Variants of a minibinder against a Pseudoalteromonas acyltransferase

The starting design is a 66-residue minibinder that lies against an acyltransferase from Pseudoalteromonas, with its first and fifth strands joined to the target by backbone hydrogen bonds. Every verdict on binding here comes from a calculation on a predicted structure, and nothing is measured.

Target sequence: MDSTSGAPFPNDVVKLTSAKRPNFDTGKIVIGNNACLQGTCIVAYESVCIGNNALFGSNVVIMDCDGHTLQHRFNEDEVARLSVRPVVIGDDVWVGYGAIILKGVTIGDNAVIGAGSVVHCDVPSGGVVAGNPAKLIKRHS

Starting binder sequence: GPPPGRFNLNINAPDPDDPSIKTKVKIDIVVDSQGRVDLKVKKSRPLKSVEARVTPQDSLTVVIRQ

Folding the sequences together gives this model.
């Protein structure tokens, strides 16, 4: 908790990218009410949806693609073939400092993502996960 | 060509010097068929910048700096 809140962090920039691929609609980023973001990076080629009251620590990265988006290293055809799977984050989720949320992940309501975690699998509602790869530690309610 | 549309955000950004203080940021972005961006920002406290632009690859990028 304290390592992901309250402290001055060097990254105070929020960057959101609705990315365009040839022959696909531009990616969508939808963020519910009262989200709290600091130093957060979100890239959506298709969809990243975040519910209400989400809390993100600094340096959180959310991407709905496999991370192979290197602008100078891919031609147009390779960009069109990127593996993209939407990310869904529910209501009242807390994502700790430095966590990375990978493509295709669904995080249920009230889940907690430990600082520095790399999340590549779904997190059930009320789930607490940590680590790289993130593993379920416990589940509330 | 660039995607026409509207993009809205309503978020809280913690103050980097005192995280118990949060800046409320409302952003409304309209992108026309020629890729021109109309950006409106409401904020409860000063920010260094809020920028929105359509990239050469026709992506919409929004950057908020505290």
């Amino acid at each position: 908790m304290d390592s992901t809140s309250g402290a001055p962090f060097p990254n105070d920039v929020v960057k959101l990218t609705s990315a365009k691929r040839p022959n696909f609609d531009t990616g969508k980023i939808v963020i519910g009410n009262n989200a709290c973001l600091q130093g957060t990076c979100i890239v959506a080629y298709e969809s990243v949806c975040i519910g209400n009251n989400a809390l993100f620590g600094s340096n959180v990265v959310i991407m709905d693609c496999d991370g192979h988006t290197l602008q100078h290293r891919f031609n147009e055809d390779e960009v069109a073939r990127l593996s993209v799977r939407p990310v869904v984050i529910g209501d009242d989720v807390w994502v700790g400092y430095g966590a990375i949320i990978l493509k295709g992940v669904t995080i249920g309501d009230n889940a907690v993502i430990g600082a520095g975690s790399v999340v590549h699998c779904d997190v059930p509602s009320g789930g607490v996960v940590a680590g790289n790869p993130a593993k379920l530690i416990k589940r509330h309610s | 060509g660039p995607p026409p549309g509207r993009f809205n955000l309503n978020i809280n950004a913690p103050d980097p010097d005192d995280p118990s203080i949060k800046t409320k940021v409302k952003i409304d972005i309209v992108v026309d068929s020629q890729g021109r961006v109309d950006l409106k920002v409401k904020k409860s406290r000063p920010l260094k910048s809020v920028e929105a632009r359509v990239t050469p690859q026709d992506s919409l990028t929004v950057v908020i700096r505290q």

On the binder's first strand, Phe7, Leu9 and Ile11 cover a hydrophobic patch made of target Leu16, Ile29, Ile31 and Leu37, while Asn12 pairs with the backbone of target Ala35 and Leu37. On the fifth strand, Leu60, Val62 and Ile64 pair with target Ser18, Leu16 and Val14. Each step edits the best binder so far, called the baseline, and is compared with it.

Step 1 makes p.Asp17Lys at a loop residue with no steady target contact. The variant scores below the baseline. Lys17 rests against target Gly6, and binder Ile11 gains a contact with target Ala35. These additions do not explain the decline, though reversing the loop's charge may contribute.

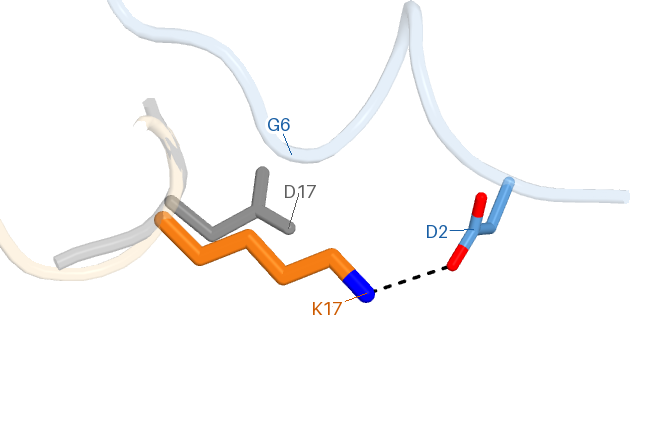
The p.Asp17Lys edit, with the old side chain in gray, the new one in orange, and target Asp2 and Gly6 in blue. Dashes in these pictures mark polar contacts in a single prediction; the text goes by what most predictions agree on, which may be fewer bonds.

Step 2 combines p.Asn12Tyr, p.Pro19Trp and p.Ser59Trp. Asn12 lies against target Cys36, Pro19 has no lasting partner, and Ser59 touches target Ala19 and bonds to the Lys20 backbone. The set comes out behind in the prediction. Tyr12 adds target Asn34, Trp19 reaches target Pro8 and Phe9, and Trp59 adds target Thr17 and Tyr45, but binder Phe7 leaves target Ile29. Accommodating three large rings may shift the first strand.

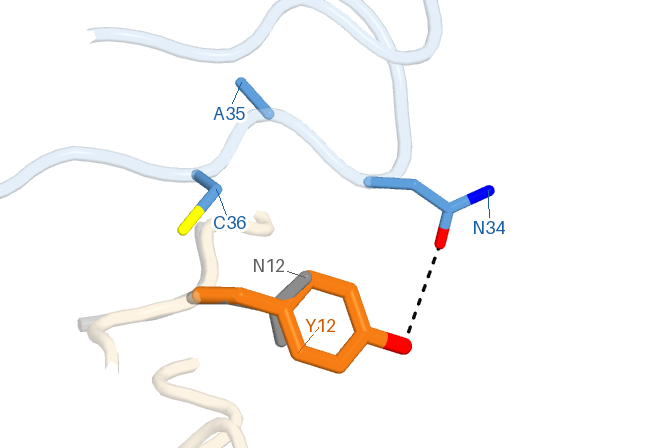
The p.Asn12Tyr edit beside target Asn34, Ala35 and Cys36.

In step 3, p.Val62Tyr changes a residue whose backbone pairs with target Leu16. It is predicted to destabilize the complex greatly, and the binder can no longer be placed reliably. A compact, beta-branched valine suits a strand, and there may be no room for a tyrosine ring here.

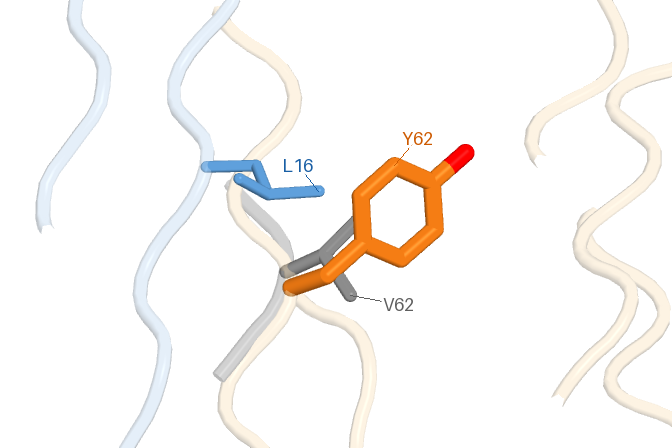
The p.Val62Tyr edit next to target Leu16.

Step 4 makes p.Leu9Tyr, where the leucine sits against target Leu16 and Ile31. This variant scores far above the baseline and replaces it. Tyr9 keeps target Leu16 and takes over target Ile29 from binder Phe7. Elsewhere, binder Ile11 picks up target Ile31, Thr61 meets target Thr17, and Pro16 forms a backbone hydrogen bond with target Ala7. The broader ring probably fills the patch better and lets its neighbors settle.

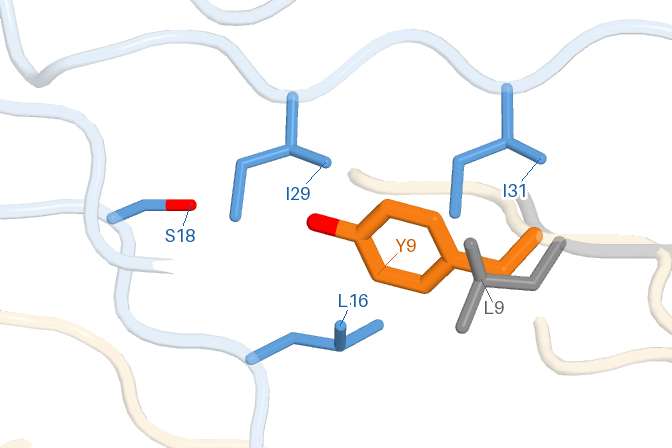
The p.Leu9Tyr edit among target Leu16, Ser18, Ile29 and Ile31.

Step 5, p.Ile11Val, shortens a side chain that touches target Ile31 and Leu37. The prediction is essentially unchanged, and the baseline keeps its isoleucine. Val11 holds both contacts, although the bond from binder Pro16 to target Ala7 disappears. A smaller branched hydrophobe seems sufficient.

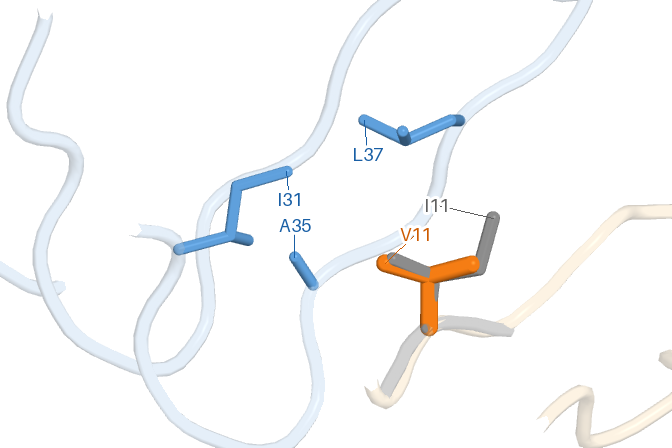
The p.Ile11Val edit with target Ile31, Ala35 and Leu37.

Step 6 makes p.Phe7Tyr, adding a hydroxyl to a ring that now rests on target Thr26. The variant comes out far behind in the prediction. It has no dependable bound arrangement, so there are no contacts to explain why so small an edit costs so much in this design.

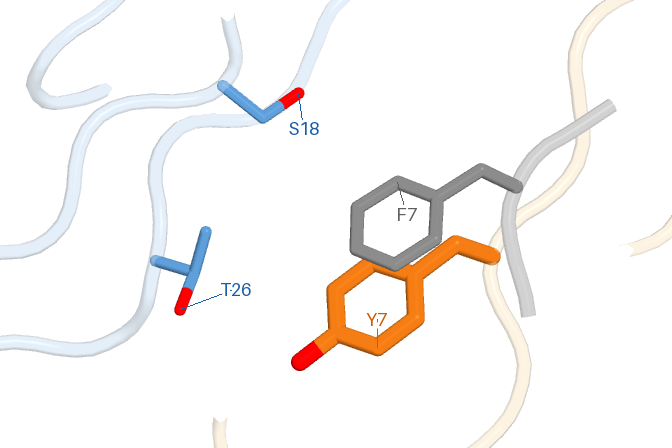
The p.Phe7Tyr edit near target Ser18 and Thr26.

Step 7 brings together p.Tyr9His, p.Ile11Val and p.Asp18Thr. Tyr9 covers target Leu16 and Ile29, Ile11 covers target Ile31 and Leu37, and Asp18 only grazes target Ser5 to Ala7. The result scores far below the baseline, with its placement uncertain. Since Val11 is tolerated alone, suspicion falls on the smaller, more polar histidine in a hydrophobic patch, though Thr18 may share the blame.

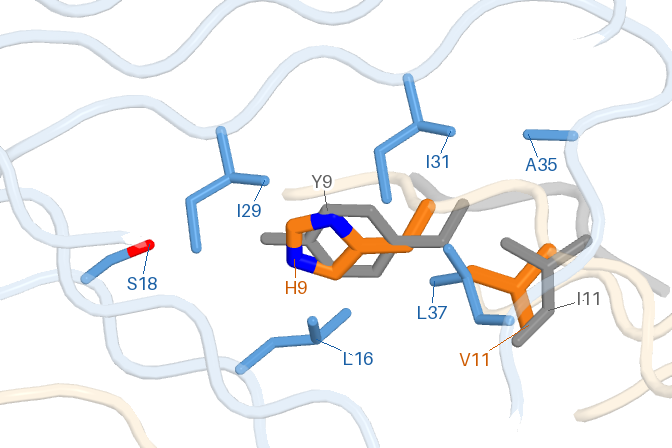
The p.Tyr9His and p.Ile11Val edits with target Leu16, Ile29, Ile31 and Leu37.

Step 8 consists of p.Phe7Ala, p.Asp17Glu and p.Leu60Phe. Phe7 contacts target Thr26, Asp17 brushes target Ser5 to Ala7, and Leu60 pairs with target Ser18. Together the edits are predicted to destabilize the complex severely, and no trustworthy pose emerges. Removing a ring from one strand or adding one to the other could spoil the fit, but the effects cannot be separated.

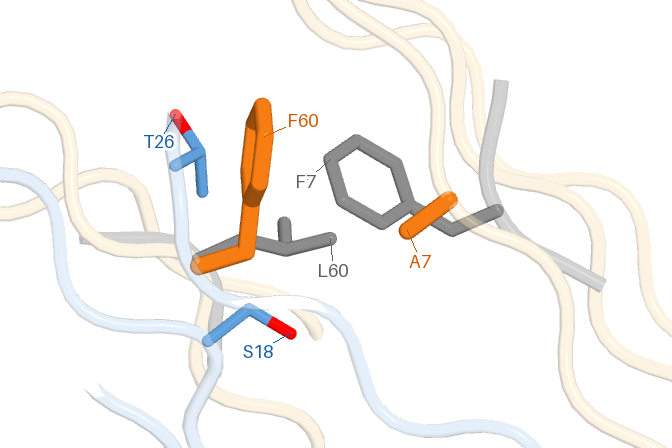
The p.Leu60Phe and p.Phe7Ala edits with target Ser18 and Thr26.

Step 9 applies p.Tyr9Lys, p.Ile11Asn and p.Pro19Asn. Tyr9 and Ile11 span the target's hydrophobic patch, and Pro19 now leans on target Ala7. The variant falls far behind in the prediction and finds no clear seat on the target. A charge and an amide are costly to bury against leucines and isoleucines, which is the likeliest cause.

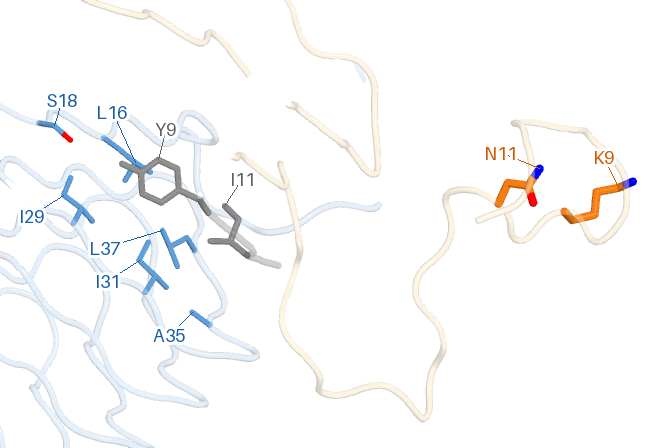
The p.Tyr9Lys and p.Ile11Asn edits, laid onto the baseline's pose, with target Leu16, Ile29, Ile31 and Leu37.

Step 10 makes p.Tyr9Leu and p.Ile11Gln over the same patch, along with p.Asp58Pro at a residue touching target Lys20. It scores far below the baseline, and the bound geometry is unresolved. Returning to Leu9 undoes the edit of step 4 and could account for much of this. A polar Gln11 and a backbone-restricting Pro58 may add to it.

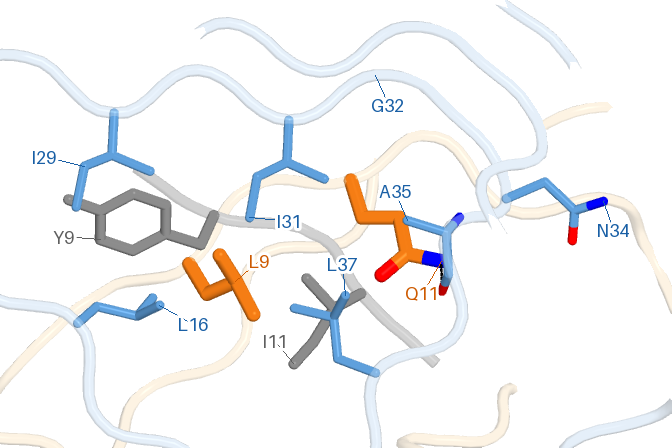
The p.Tyr9Leu and p.Ile11Gln edits facing target Leu16, Ile29, Ile31 and Leu37.

Step 11 joins p.Ile11Val, p.Asp17Glu and p.Lys22Gly. Ile11 sits on target Ile31 and Leu37, Asp17 skims target Ser5 to Ala7, and Lys22 reaches from the second strand to target Cys36. The combination is predicted to destabilize the complex. Val11 keeps both partners and Glu17 remains marginal, while Gly22 loses touch with the target. That loss, or glycine's flexibility within a strand, is a plausible cause, though the edit is not tested alone.

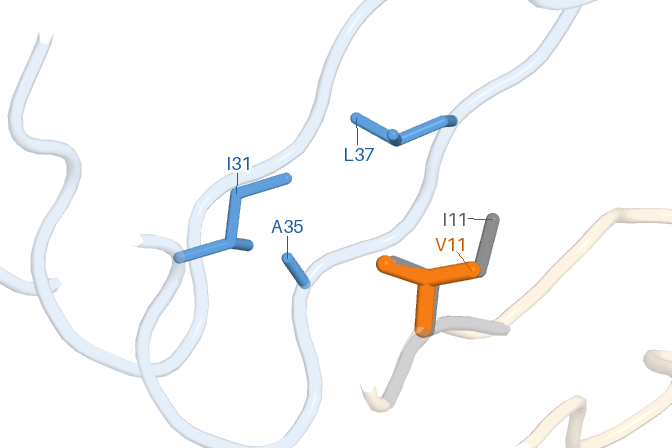
The p.Ile11Val edit beside target Ile31, Ala35 and Leu37.

In step 12, p.Asn12Val replaces the residue that pairs with target Ala35 and Leu37 and touches Cys36. It scores level with the baseline and is not kept. Val12 preserves the backbone bonds and contacts target Asn34 and Cys36, while binder Lys22 leaves that cysteine. Position 12 appears to work mainly through its backbone.

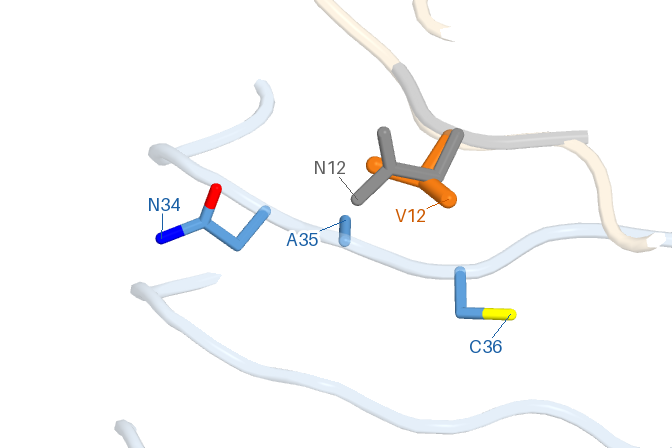
The p.Asn12Val edit with target Asn34, Ala35 and Cys36.

Step 13 combines p.Gly5Glu, p.Pro19Phe and p.Asp58Gly. Gly5 has no steady partner, Pro19 touches target Ala7, and Asp58 lies against target Lys20. The variant comes out ahead in the prediction, and all three edits enter the baseline. Glu5 hydrogen-bonds to target Thr26 and forms a salt bridge with target Lys28, and Phe19 settles on target Pro8 and Phe9. Gly58 hardly reaches target Lys20, and binder Pro3 leaves target Thr26. Either the charge pair or the aromatic contact could supply the gain.

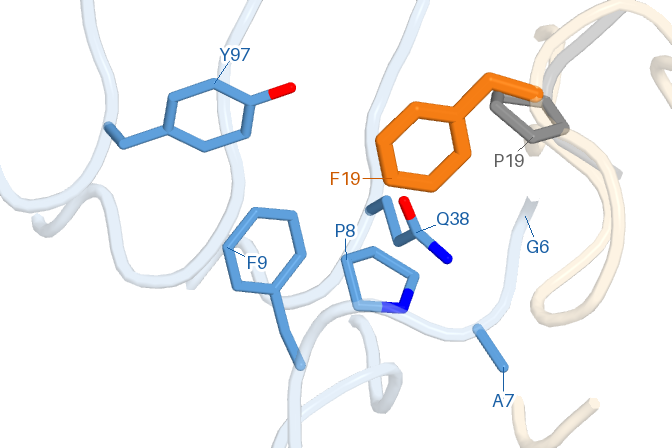
The p.Pro19Phe edit near target Ala7, Pro8 and Phe9.

Step 14 makes p.Phe7Tyr, p.Asp17Lys and p.Phe19Pro. In this baseline Phe7 contacts target Thr26, Asp17 has a backbone bond to target Gly6, and Phe19 covers target Pro8 and Phe9. The variant scores about the same, so the baseline stands. Tyr7 only grazes target Ser18, Thr26 and Gly27, Lys17 and Pro19 hold no steady contact, and binder Pro16 loses its bond. Phe19 therefore seems dispensable. Tyr7 and Lys17 each cost something earlier, and Glu5 may now steady the binder enough to absorb them.

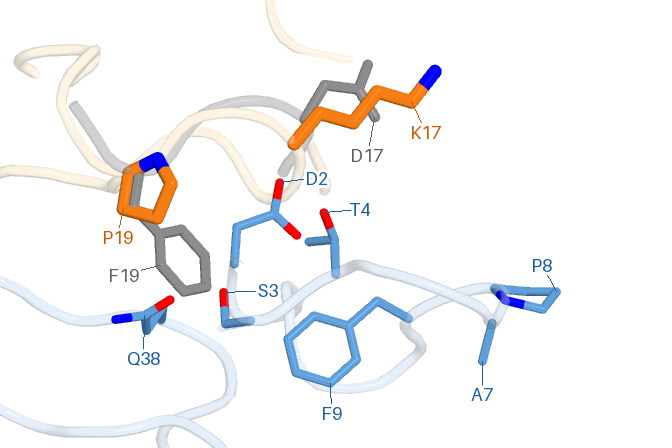
The p.Asp17Lys and p.Phe19Pro edits with target Asp2, Ala7, Pro8 and Phe9.

Step 15, p.Gln57His, alters a loop residue in glancing contact with target Lys20. Predicted stability hardly moves, and the edit is left out. His57 is just as peripheral, which probably explains the indifference. The bond between binder Pro16 and target Ala7 again goes without evident cost.

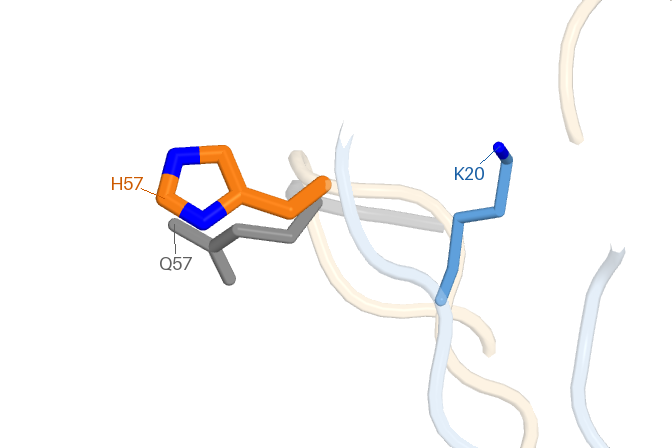
The p.Gln57His edit beside target Lys20.

Step 16 introduces p.Asn12Trp, p.Asp17Leu and p.Ser59Tyr. Asn12 runs along target Ala35 to Leu37, Asp17 bonds to target Gly6, and Ser59 meets target Ala19 and Lys20. The set comes out even in the prediction and is not adopted. Trp12 keeps the backbone pairing, hydrogen-bonds to target Asn34 and reaches target Leu55. Tyr59 adds target Thr17 but gives up the bond to Lys20. Leu17 disengages, and binder Pro16 and Lys22 lose contacts too, so gains and losses may cancel.

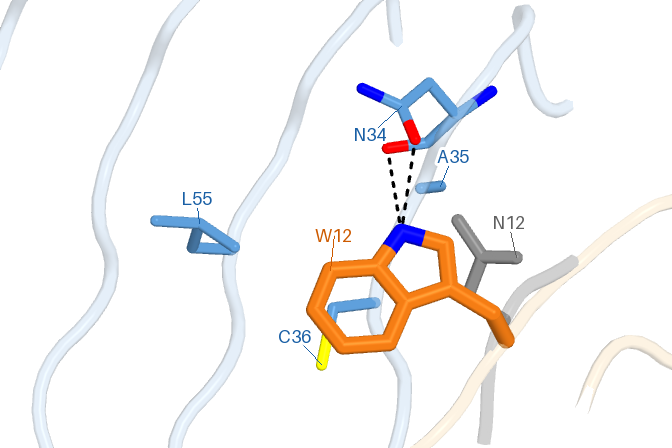
The p.Asn12Trp edit among target Asn34, Ala35, Cys36 and Leu55.

Step 17 groups p.Asp18Trp, p.Ser59Tyr and p.Thr61Ser. Asp18 has no regular partner, Ser59 contacts target Ala19 and Lys20, and Thr61 rests on target Lys15. The variant scores far below the baseline and cannot be positioned with confidence. Tyr59 is tolerated in step 16, which points tentatively to the bulky tryptophan in the loop or the loss of threonine's strand-favoring branch.

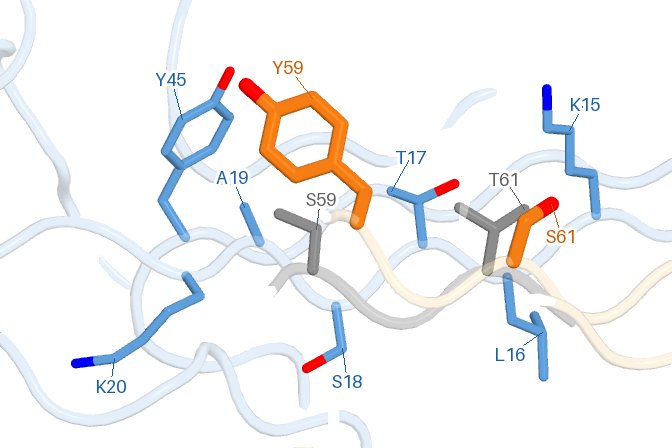
The p.Ser59Tyr and p.Thr61Ser edits along target Lys15 to Lys20, with target Tyr45.

Step 18 makes p.Glu5Ala, p.Pro14Ile and p.Asp17Ala. Glu5 engages target Thr26 and Lys28, Pro14 touches target Gln38, and Asp17 bonds to target Gly6. These edits are predicted to destabilize the complex. Ala5 loses both partners, Ala17 only brushes target Gly6, and binder Pro16 and Arg65 lose contacts. Ile14 spreads over target Cys36 to Gln38 and adds a backbone bond to Leu37, and new hydrogen bonds appear elsewhere. Losing the Glu5 interactions may outweigh these gains.

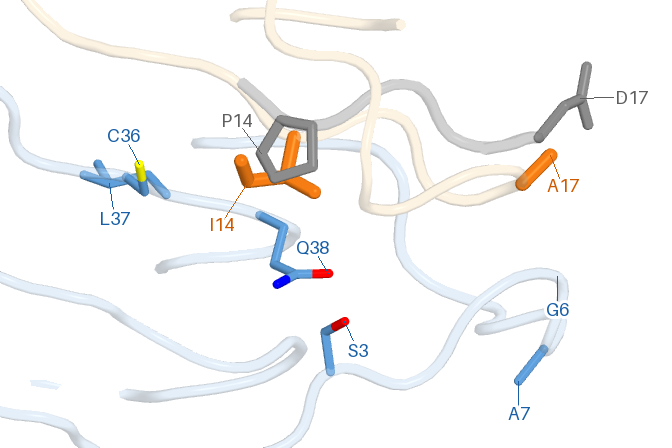
The p.Pro14Ile and p.Asp17Ala edits with target Gly6, Ala7, Cys36, Leu37 and Gln38.

In step 19, p.Val63Glu changes a fifth-strand residue lying against target Lys15. It scores on a par with the baseline, which is retained. Glu63 keeps the contact and adds a salt bridge to that lysine, while binder Phe7 gains target Ser18 and Pro16 loses its bond to target Ala7. The charge pair may only repay the loss of valine's strand preference.

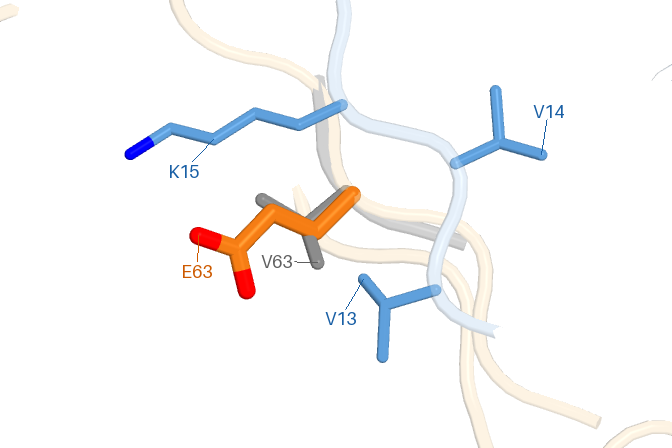
The p.Val63Glu edit beside target Val13, Val14 and Lys15.

The best design overall is the baseline from step 13. It carries p.Gly5Glu, p.Leu9Tyr, p.Pro19Phe and p.Asp58Gly, scores far above the start, and has a confidently predicted interface.

Final binder sequence: GPPPERFNYNINAPDPDDFSIKTKVKIDIVVDSQGRVDLKVKKSRPLKSVEARVTPQGSLTVVIRQ

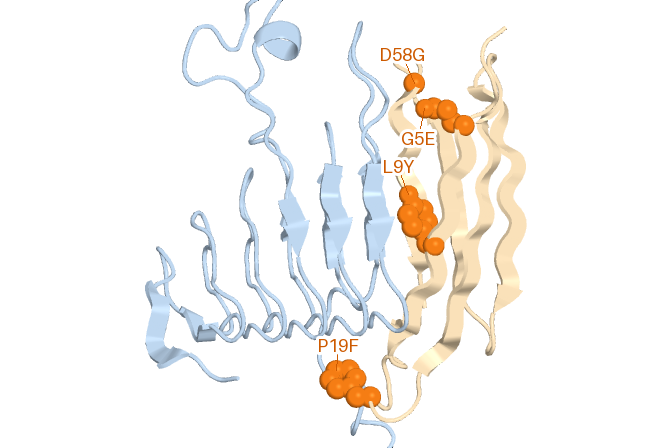
The whole final complex, with the target in pale blue, the binder in pale orange and the side chains that differ from the start as orange spheres.

The predictions favor a binder that pairs its backbone with target Val14 to Ser18 and with target Ala35 and Leu37, while covering the hydrophobic patch. Tyrosine at binder position 9, against target Leu16 and Ile29, is the only edit that brings a gain by itself. Position 11 suits isoleucine or valine, and position 62 favors valine over tyrosine. Glutamate at position 5, facing target Thr26 and Lys28, looks useful, though it is never tested alone. Phenylalanine is the safer choice at position 7 and seems optional at 19, while positions 12, 57 and 63 tolerate substitution.

The predictions disfavor combinations that put strongly polar or charged residues at binder positions 9 and 11, and more tentatively those with glycine at 22 or with tryptophan at 18 and serine at 61. Extra contacts from large rings at positions 12 and 59 bring no predicted gain in the combinations tried, so the priority is to preserve the strand pairing and the fit over the hydrophobic patch.